# Reading a nanobody interface on a DUF559 protein, edit by edit

Our target was a DUF559 domain-containing protein from a Planctomycetia bacterium: MKYSKLPRPPKSACQLARNLRNNMTESEWKLWGHIRRKQLGVRFKRQVPIGNYIVDFFALEIGLVVEVDGSQHFSEKGEQKDKIRSNFLQDYGIKIARYANLEIFENIDGVVKDLVQIVNNMRTNEKSSPKLGRI

Our starting binder was a nanobody of 114 residues: QVQLVESGGGLVQVGGSLRLSCVVSGSVDNVQYVGWYRQAPGKRREMVADIFRSGKKYYAGSVKGRFTISRDNAKKTSYLQMNNVKPEDTGVYYCRLLTEDSYWGQGTQVTVSS

This is the structural model for those sequences.
């Protein structure tokens, strides 16, 4: 697993991440309310810079990114940029789970159920490989 | 030292109505949303309704059109109006505030009888 060796973000990405943490959308706040404080069994951080990208939520322990996508992500342009970003993150062993705004607002229980399943599957795979300590 | 106290639970007949209240005491900053959740015995707690800082409201599909969430900022109170209740609405109802932290009430029992 390479997610502990993620590229350092530039200062501009760090500043943008700080601004985004102060200005999260309502759907991001709602999802955060259901994943914070290890509610799914792992710790998530919000608005995390990884290289030049900022991800909505990241569980470093298992290499999981969770993102809330608006309706604009269904456009052809949005799909291409999501693919490039996904390839970058996947090269570091990061899995990405994406949910539409409407799913967050109207089916949060279904979203949480799906995420619990993803987290459990990823933690089961982690048990087969001892983790190096981090200082 | 934020406390949330639900009230208004009890026994209600199928097709009837009930109004739940959640009073917030103490100082709380930057409330992002207020939510109502419910839990039936042996089931996971589920979202029922929420109202965001903007005033936007959302409902679970199972209660949409029957339940209404509202708030009274002067009284630091949120309400869940439950109309046309069904047996599947039985459970413990909790209110929640989401800020940088999360606060839960103690719950109030709602029992729908035929």

Every structure and binding outcome here came from computation, not experiment. Residues are numbered sequentially along each chain, rather than by an antibody scheme.

Let's get to know the site. One helical stretch of the target presented Glu26, Trp29, Lys30, Trp32, Gly33 and His34. Another helical patch supplied Phe105, Glu106, Ile108, Asp109 and Lys113, and loops added Arg36, Arg37 and Arg46.

In the starting model, the binder's CDR1 loop met target Trp29 and Lys30, CDR2 covered Glu26, Lys30 and Phe105, and CDR3 reached from Trp29 to Arg36 and Arg37. The framework took part as well. Each candidate was made from the best design so far, which I'll call the reference, and compared with it.

## 1. Y58Q

With Y58Q in place, binding was expected to fall far below that of the reference. In CDR2, the binder's Tyr58 had rested against target Phe105, and with glutamine there was no longer a reliable model of the complex. Glutamine can form hydrogen bonds, but it has neither tyrosine's ring nor its reach, so it may have been a poor fit here. The starting design remained the reference.

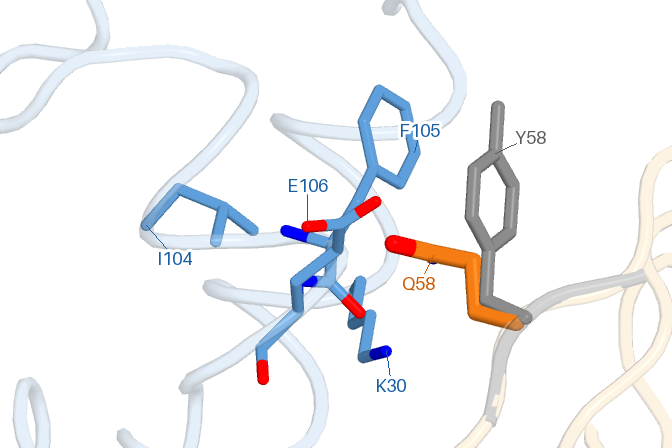
Y58Q laid onto the earlier pose near target Lys30, Phe105 and Glu106, with the old side chain gray, the new one orange and target residues blue. Throughout, dashed lines are the polar contacts of just the one model drawn; the text follows the consensus of the predictions, so the two can differ.

## 2. S102G

The predicted effect of S102G on binding was neutral. The binder's Ser102, in CDR3, only grazed target Arg36, and glycine did the same. The serine side chain apparently contributed little, and the edit was not kept.

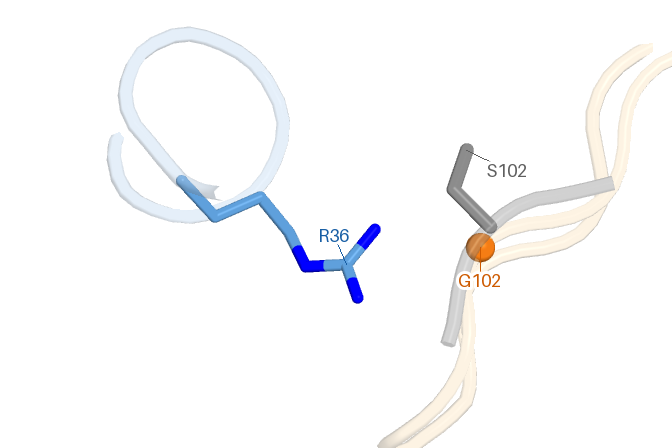
S102G beside target Arg36.

## 3. Y58F

Y58F, when placed in the reference, shifted predicted binding sharply for the worse. Phenylalanine preserved the ring that binder Tyr58 had laid against target Phe105, yet the binder could not be placed with confidence. That suggests the hydroxyl mattered too, although the contacts did not show why. Tyr58 stayed.

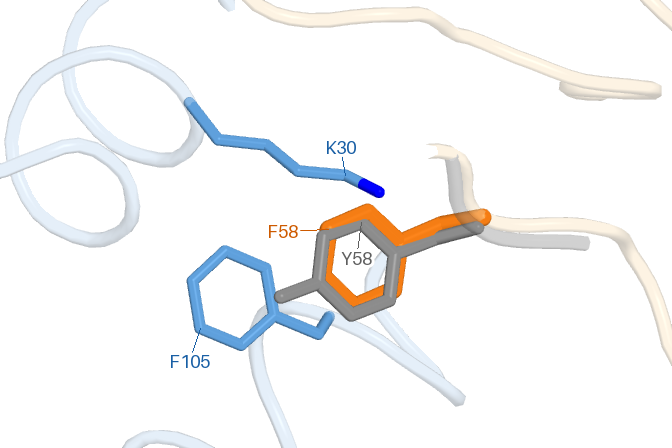
Y58F with target Lys30 and Phe105.

## 4. F52G

The bottom line on F52G was much poorer predicted binding. The binder's Phe52, in CDR2, had nestled against target Glu26, Lys30 and Phe105, bridging both helical patches. The glycine variant had no dependable binding geometry and was dropped. Removing the ring probably left a hollow in the interface, and may also have loosened the loop.

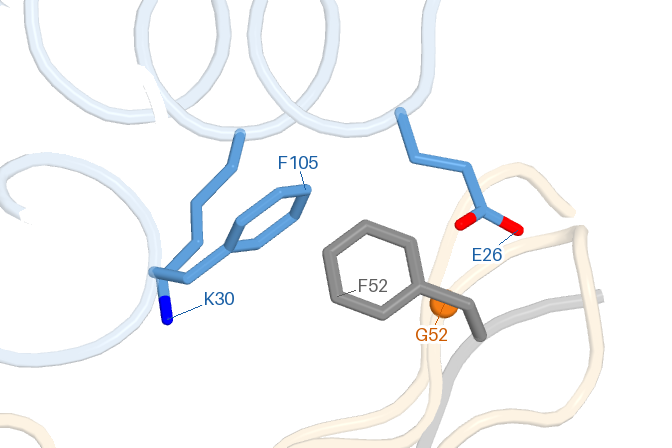
F52G superimposed on the earlier pose, with target Glu26, Lys30 and Phe105.

## 5. L98T

Once L98T was made, binding was expected to decrease relative to the reference. The binder's Leu98, in CDR3, had covered target Trp29 and Gly33, whereas threonine held no consistent contact. Nearby, binder Arg96 lost its packing against target Gly33 but gained a hydrogen bond to His34, and binder Glu100 settled against target Trp29.

Those gains evidently did not compensate. A glycine in a helix leaves room for a partner's side chain, and threonine was probably too short and polar to fill it. The reference kept leucine.

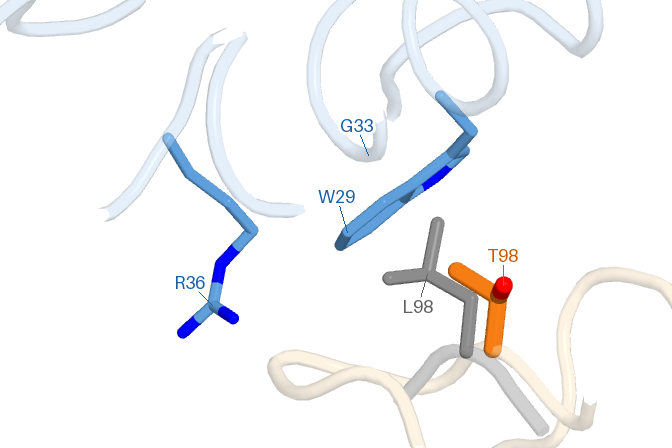
L98T facing target Trp29, Gly33 and Arg36.

## 6. S54G

The computed effect of S54G on binding was strongly negative. In CDR2, the binder's Ser54 had formed a hydrogen bond to target Glu26, and with glycine the model of the complex became uncertain. Compare binder Ser102, which had no such partner and proved dispensable. Here the lost hydroxyl, extra flexibility or both could explain the cost, and the edit was discarded.

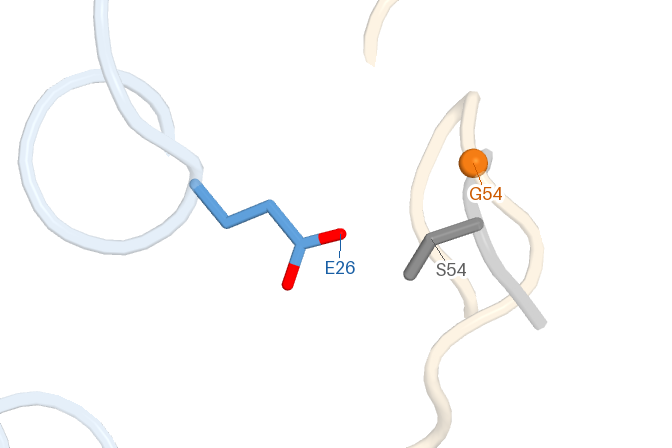
S54G next to target Glu26.

## 7. Y33F

Placed in the reference, Y33F shifted predicted binding favorably. The binder's Tyr33, in CDR1, had leaned on target Lys30, and phenylalanine did likewise, so the contacts alone did not explain the gain. Lysine's long hydrocarbon stem suits a nonpolar ring, and perhaps the hydroxyl had been shielded from water without finding a good partner. This candidate became the reference.

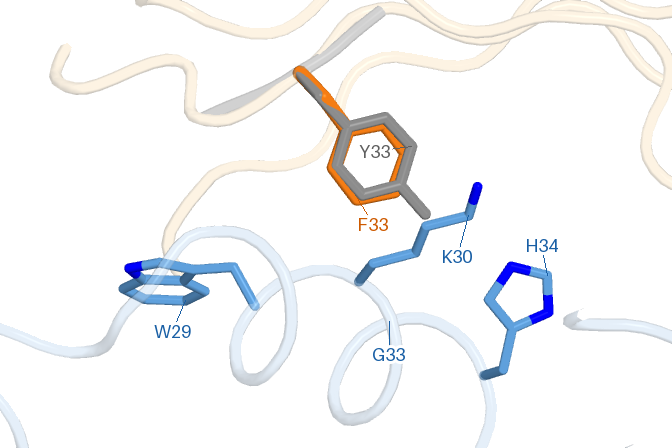
Y33F among target Trp29, Lys30, Gly33 and His34.

## 8. T99I

For T99I, the bottom line was a large loss of predicted binding. The binder's Thr99, in CDR3, had only brushed target Trp29, yet isoleucine left no trustworthy complex. So light a contact hardly accounts for that. Threonine may have helped shape the loop, and it was retained.

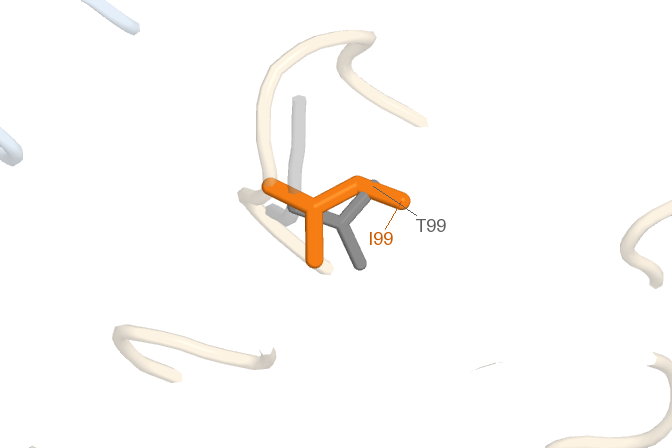
T99I, with no target residue near enough to be drawn.

## 9. Y58M

With Y58M introduced, binding was expected to drop steeply relative to the reference. Methionine offered a flexible, nonpolar chain where binder Tyr58 had met target Phe105, but no convincing arrangement emerged, and the edit was set aside. Glutamine, phenylalanine and methionine had now all fallen far short, suggesting that this position needed ring and hydroxyl together.

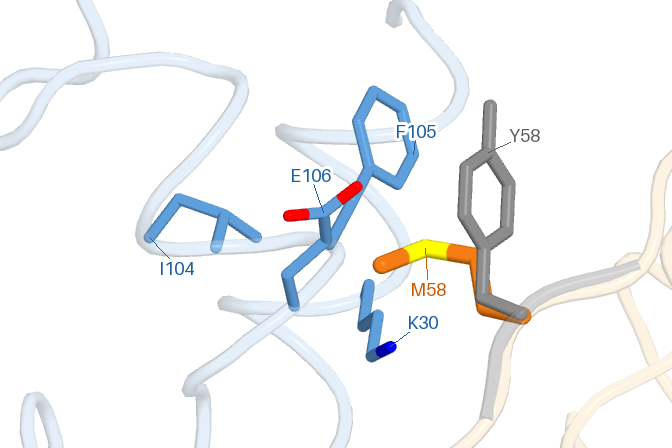
Y58M laid onto the earlier pose, with target Lys30, Ile104, Phe105 and Glu106.

## 10. K56N

The effect of K56N on modelled binding was positive. You might expect lysine to suit a nearby glutamate, but the binder's Lys56, in CDR2, had scarcely touched target Glu26. Asparagine formed a hydrogen bond to it, joining binder Ser54. A shorter, less mobile side chain plausibly held its donor in a better place. Asn56 was carried forward alongside Phe33.

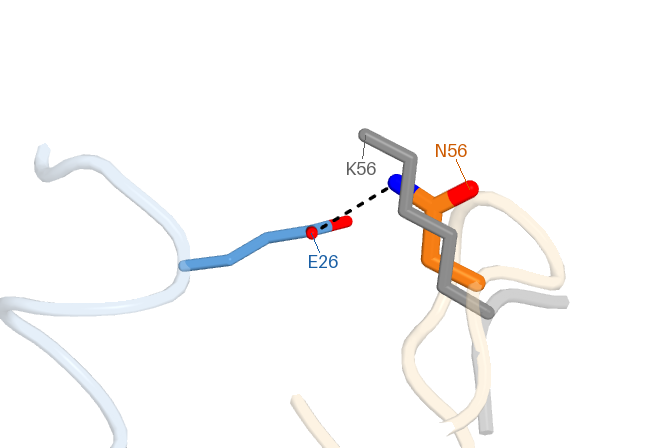
K56N beside target Glu26.

## 11. Y59Q/L98F

Y59Q/L98F, when added to the reference, moved predicted binding in a favorable direction. In CDR2, binder Tyr59 had skimmed target Glu106, and glutamine made only glancing contact with Phe105 and Glu106. In CDR3, binder Phe98 kept leucine's contacts with target Trp29 and Gly33 and extended to Trp32 and Arg36.

Elsewhere, binder Met47 gained packing against target Lys30 and His34, and binder Gly61 formed a backbone-to-backbone hydrogen bond with target Glu106. Binder Arg96 stopped packing against target Gly33.

It is tempting to picture the larger ring filling the space over that glycine, but neither edit was tried alone, so the credit belongs to the pair. Both entered the reference.

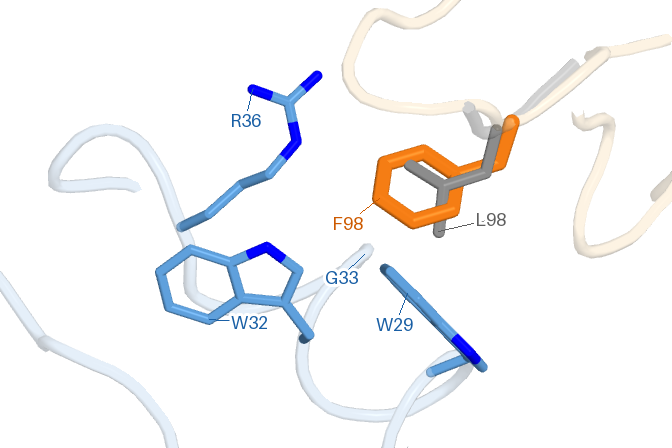
L98F with target Trp29, Trp32, Gly33 and Arg36.

## 12. F52M/D101W

The verdict on F52M/D101W was far weaker predicted binding. Binder Phe52 had pressed against target Glu26, Lys30 and Phe105, while binder Asp101, in CDR3, had formed a salt bridge with target Arg37. The variant could not be positioned reliably and was not kept. Methionine, like glycine earlier, lacked the flat ring, and tryptophan removed a complementary charge. Either loss could have been responsible.

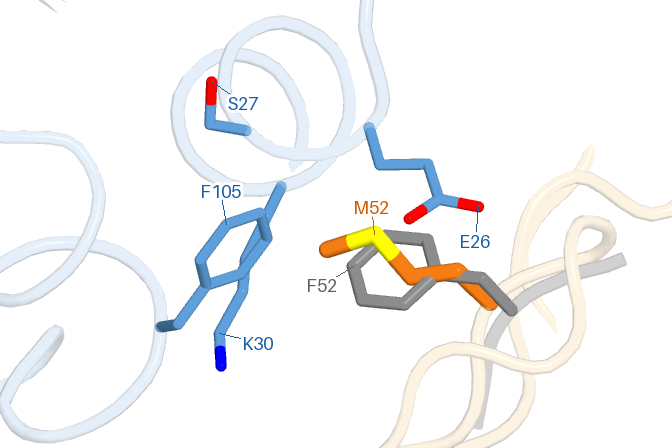
F52M superimposed on the earlier pose, with target Glu26, Ser27, Lys30 and Phe105.

## 13. F33Y/N56I

Once F33Y/N56I was applied, binding was expected to decrease greatly from the reference. Binder Phe33 had rested on target Lys30 and binder Asn56 had bonded to target Glu26, but the variant gave no credible complex to inspect. Tyrosine reversed an earlier gain, and isoleucine's side chain cannot donate a hydrogen bond. Both may have hurt, in unknown proportions, and the reference stood.

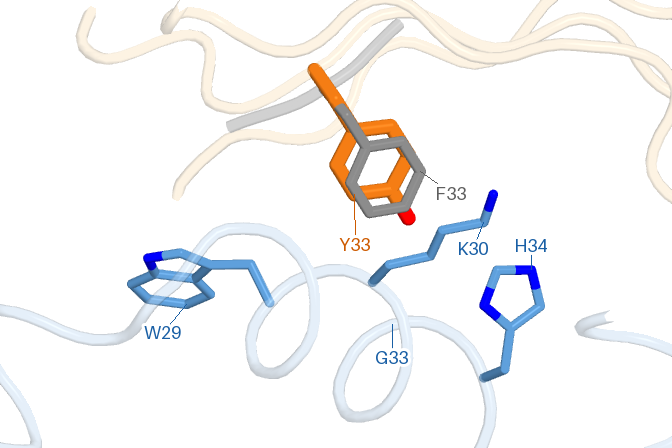
F33Y laid onto the earlier pose, with target Trp29, Lys30, Gly33 and His34.

## 14. F98D/S102D

The predicted effect of F98D/S102D on binding was heavily negative. Binder Phe98 had spanned target Trp29, Trp32, Gly33 and Arg36, with binder Ser102 just grazing that arginine. With both aspartates, the binder's placement was unresolved. Acids can look attractive near arginines, but a small charged group was probably a poor replacement for a ring beside tryptophans. The edits were not separated, and neither was kept.

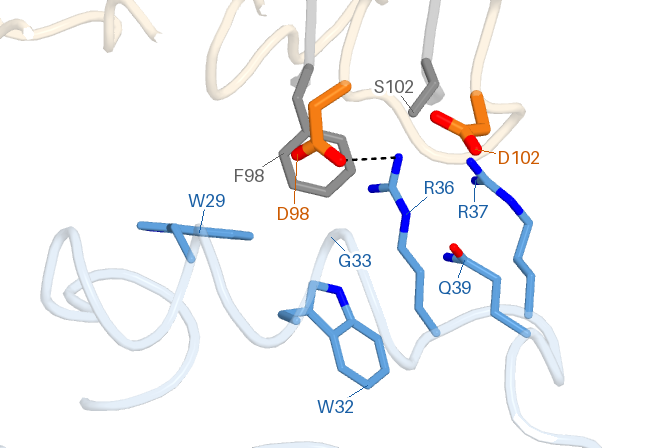
F98D/S102D near target Trp29, Trp32, Gly33, Arg36 and Arg37.

## 15. Q32K/F98M

Q32K/F98M, put into the reference, shifted computed binding very unfavorably. In CDR1, binder Gln32 had both lain against target Trp29 and hydrogen-bonded to it, while binder Phe98 had covered that tryptophan and its neighbors. No well-defined complex survived the change. Lysine brought positive charge toward an already basic surface, and methionine gave up the aromatic face, though we cannot say which mattered more. The reference was unchanged.

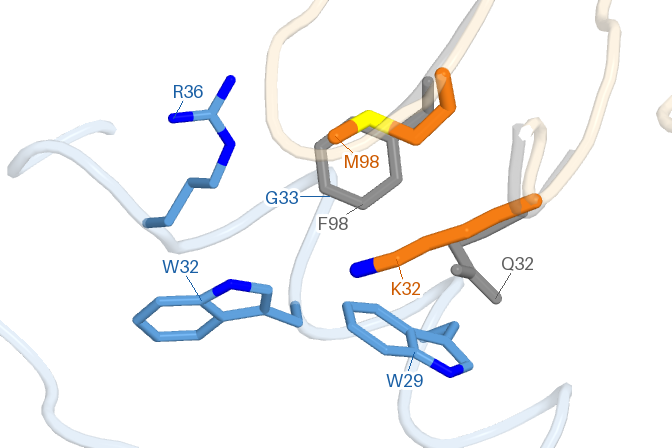
Q32K/F98M laid onto the earlier pose, with target Trp29, Trp32, Gly33 and Arg36.

## What this target wants from a binder

The best design was candidate 11, carrying Y33F/K56N/Y59Q/L98F. Its predicted binding was far better than that of the start, and its interface was modelled with confidence.

Here is its sequence: QVQLVESGGGLVQVGGSLRLSCVVSGSVDNVQFVGWYRQAPGKRREMVADIFRSGNKYQAGSVKGRFTISRDNAKKTSYLQMNNVKPEDTGVYYCRLFTEDSYWGQGTQVTVSS

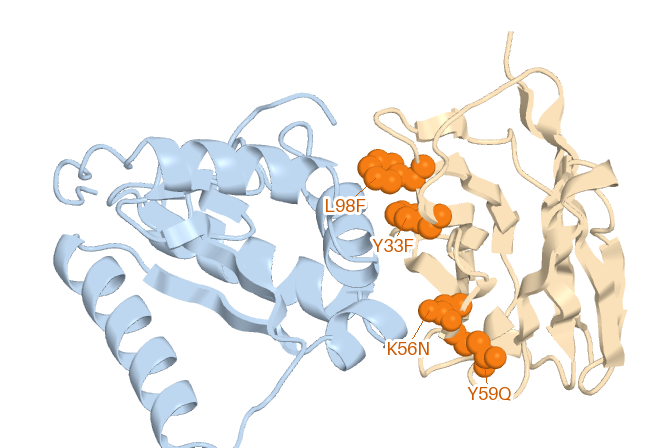
The whole final complex, with the target pale blue, the binder pale orange and side chains that differ from the start as orange spheres.

So what should you take away? The predictions favored aromatic side chains across the helices: binder Phe33 on target Lys30, binder Phe52 between the two patches, and tyrosine specifically at binder position 58, against target Phe105. Binder position 98 appeared to need nonpolar bulk over target Gly33 and the tryptophans, with phenylalanine favored as part of a paired edit.

Around those rings, they favored well-placed polar groups. Binder Ser54 and Asn56 shared target Glu26, and binder Gln32 engaged target Trp29. The binder's Asp50, Lys64, Glu100 and Asp101 formed salt bridges with target Lys30, Glu106, Arg46 and Arg37, respectively, while framework Tyr37 and Met47 covered target His34. Of these, only positions 54 and 56 were tested individually.

Finally, the predictions argued against removing the rings, putting small polar or charged residues at binder position 98, or giving up hydrogen bonds to target Glu26. They also disfavored isoleucine in place of binder Thr99, so a residue that hardly meets the target should not be assumed free to change.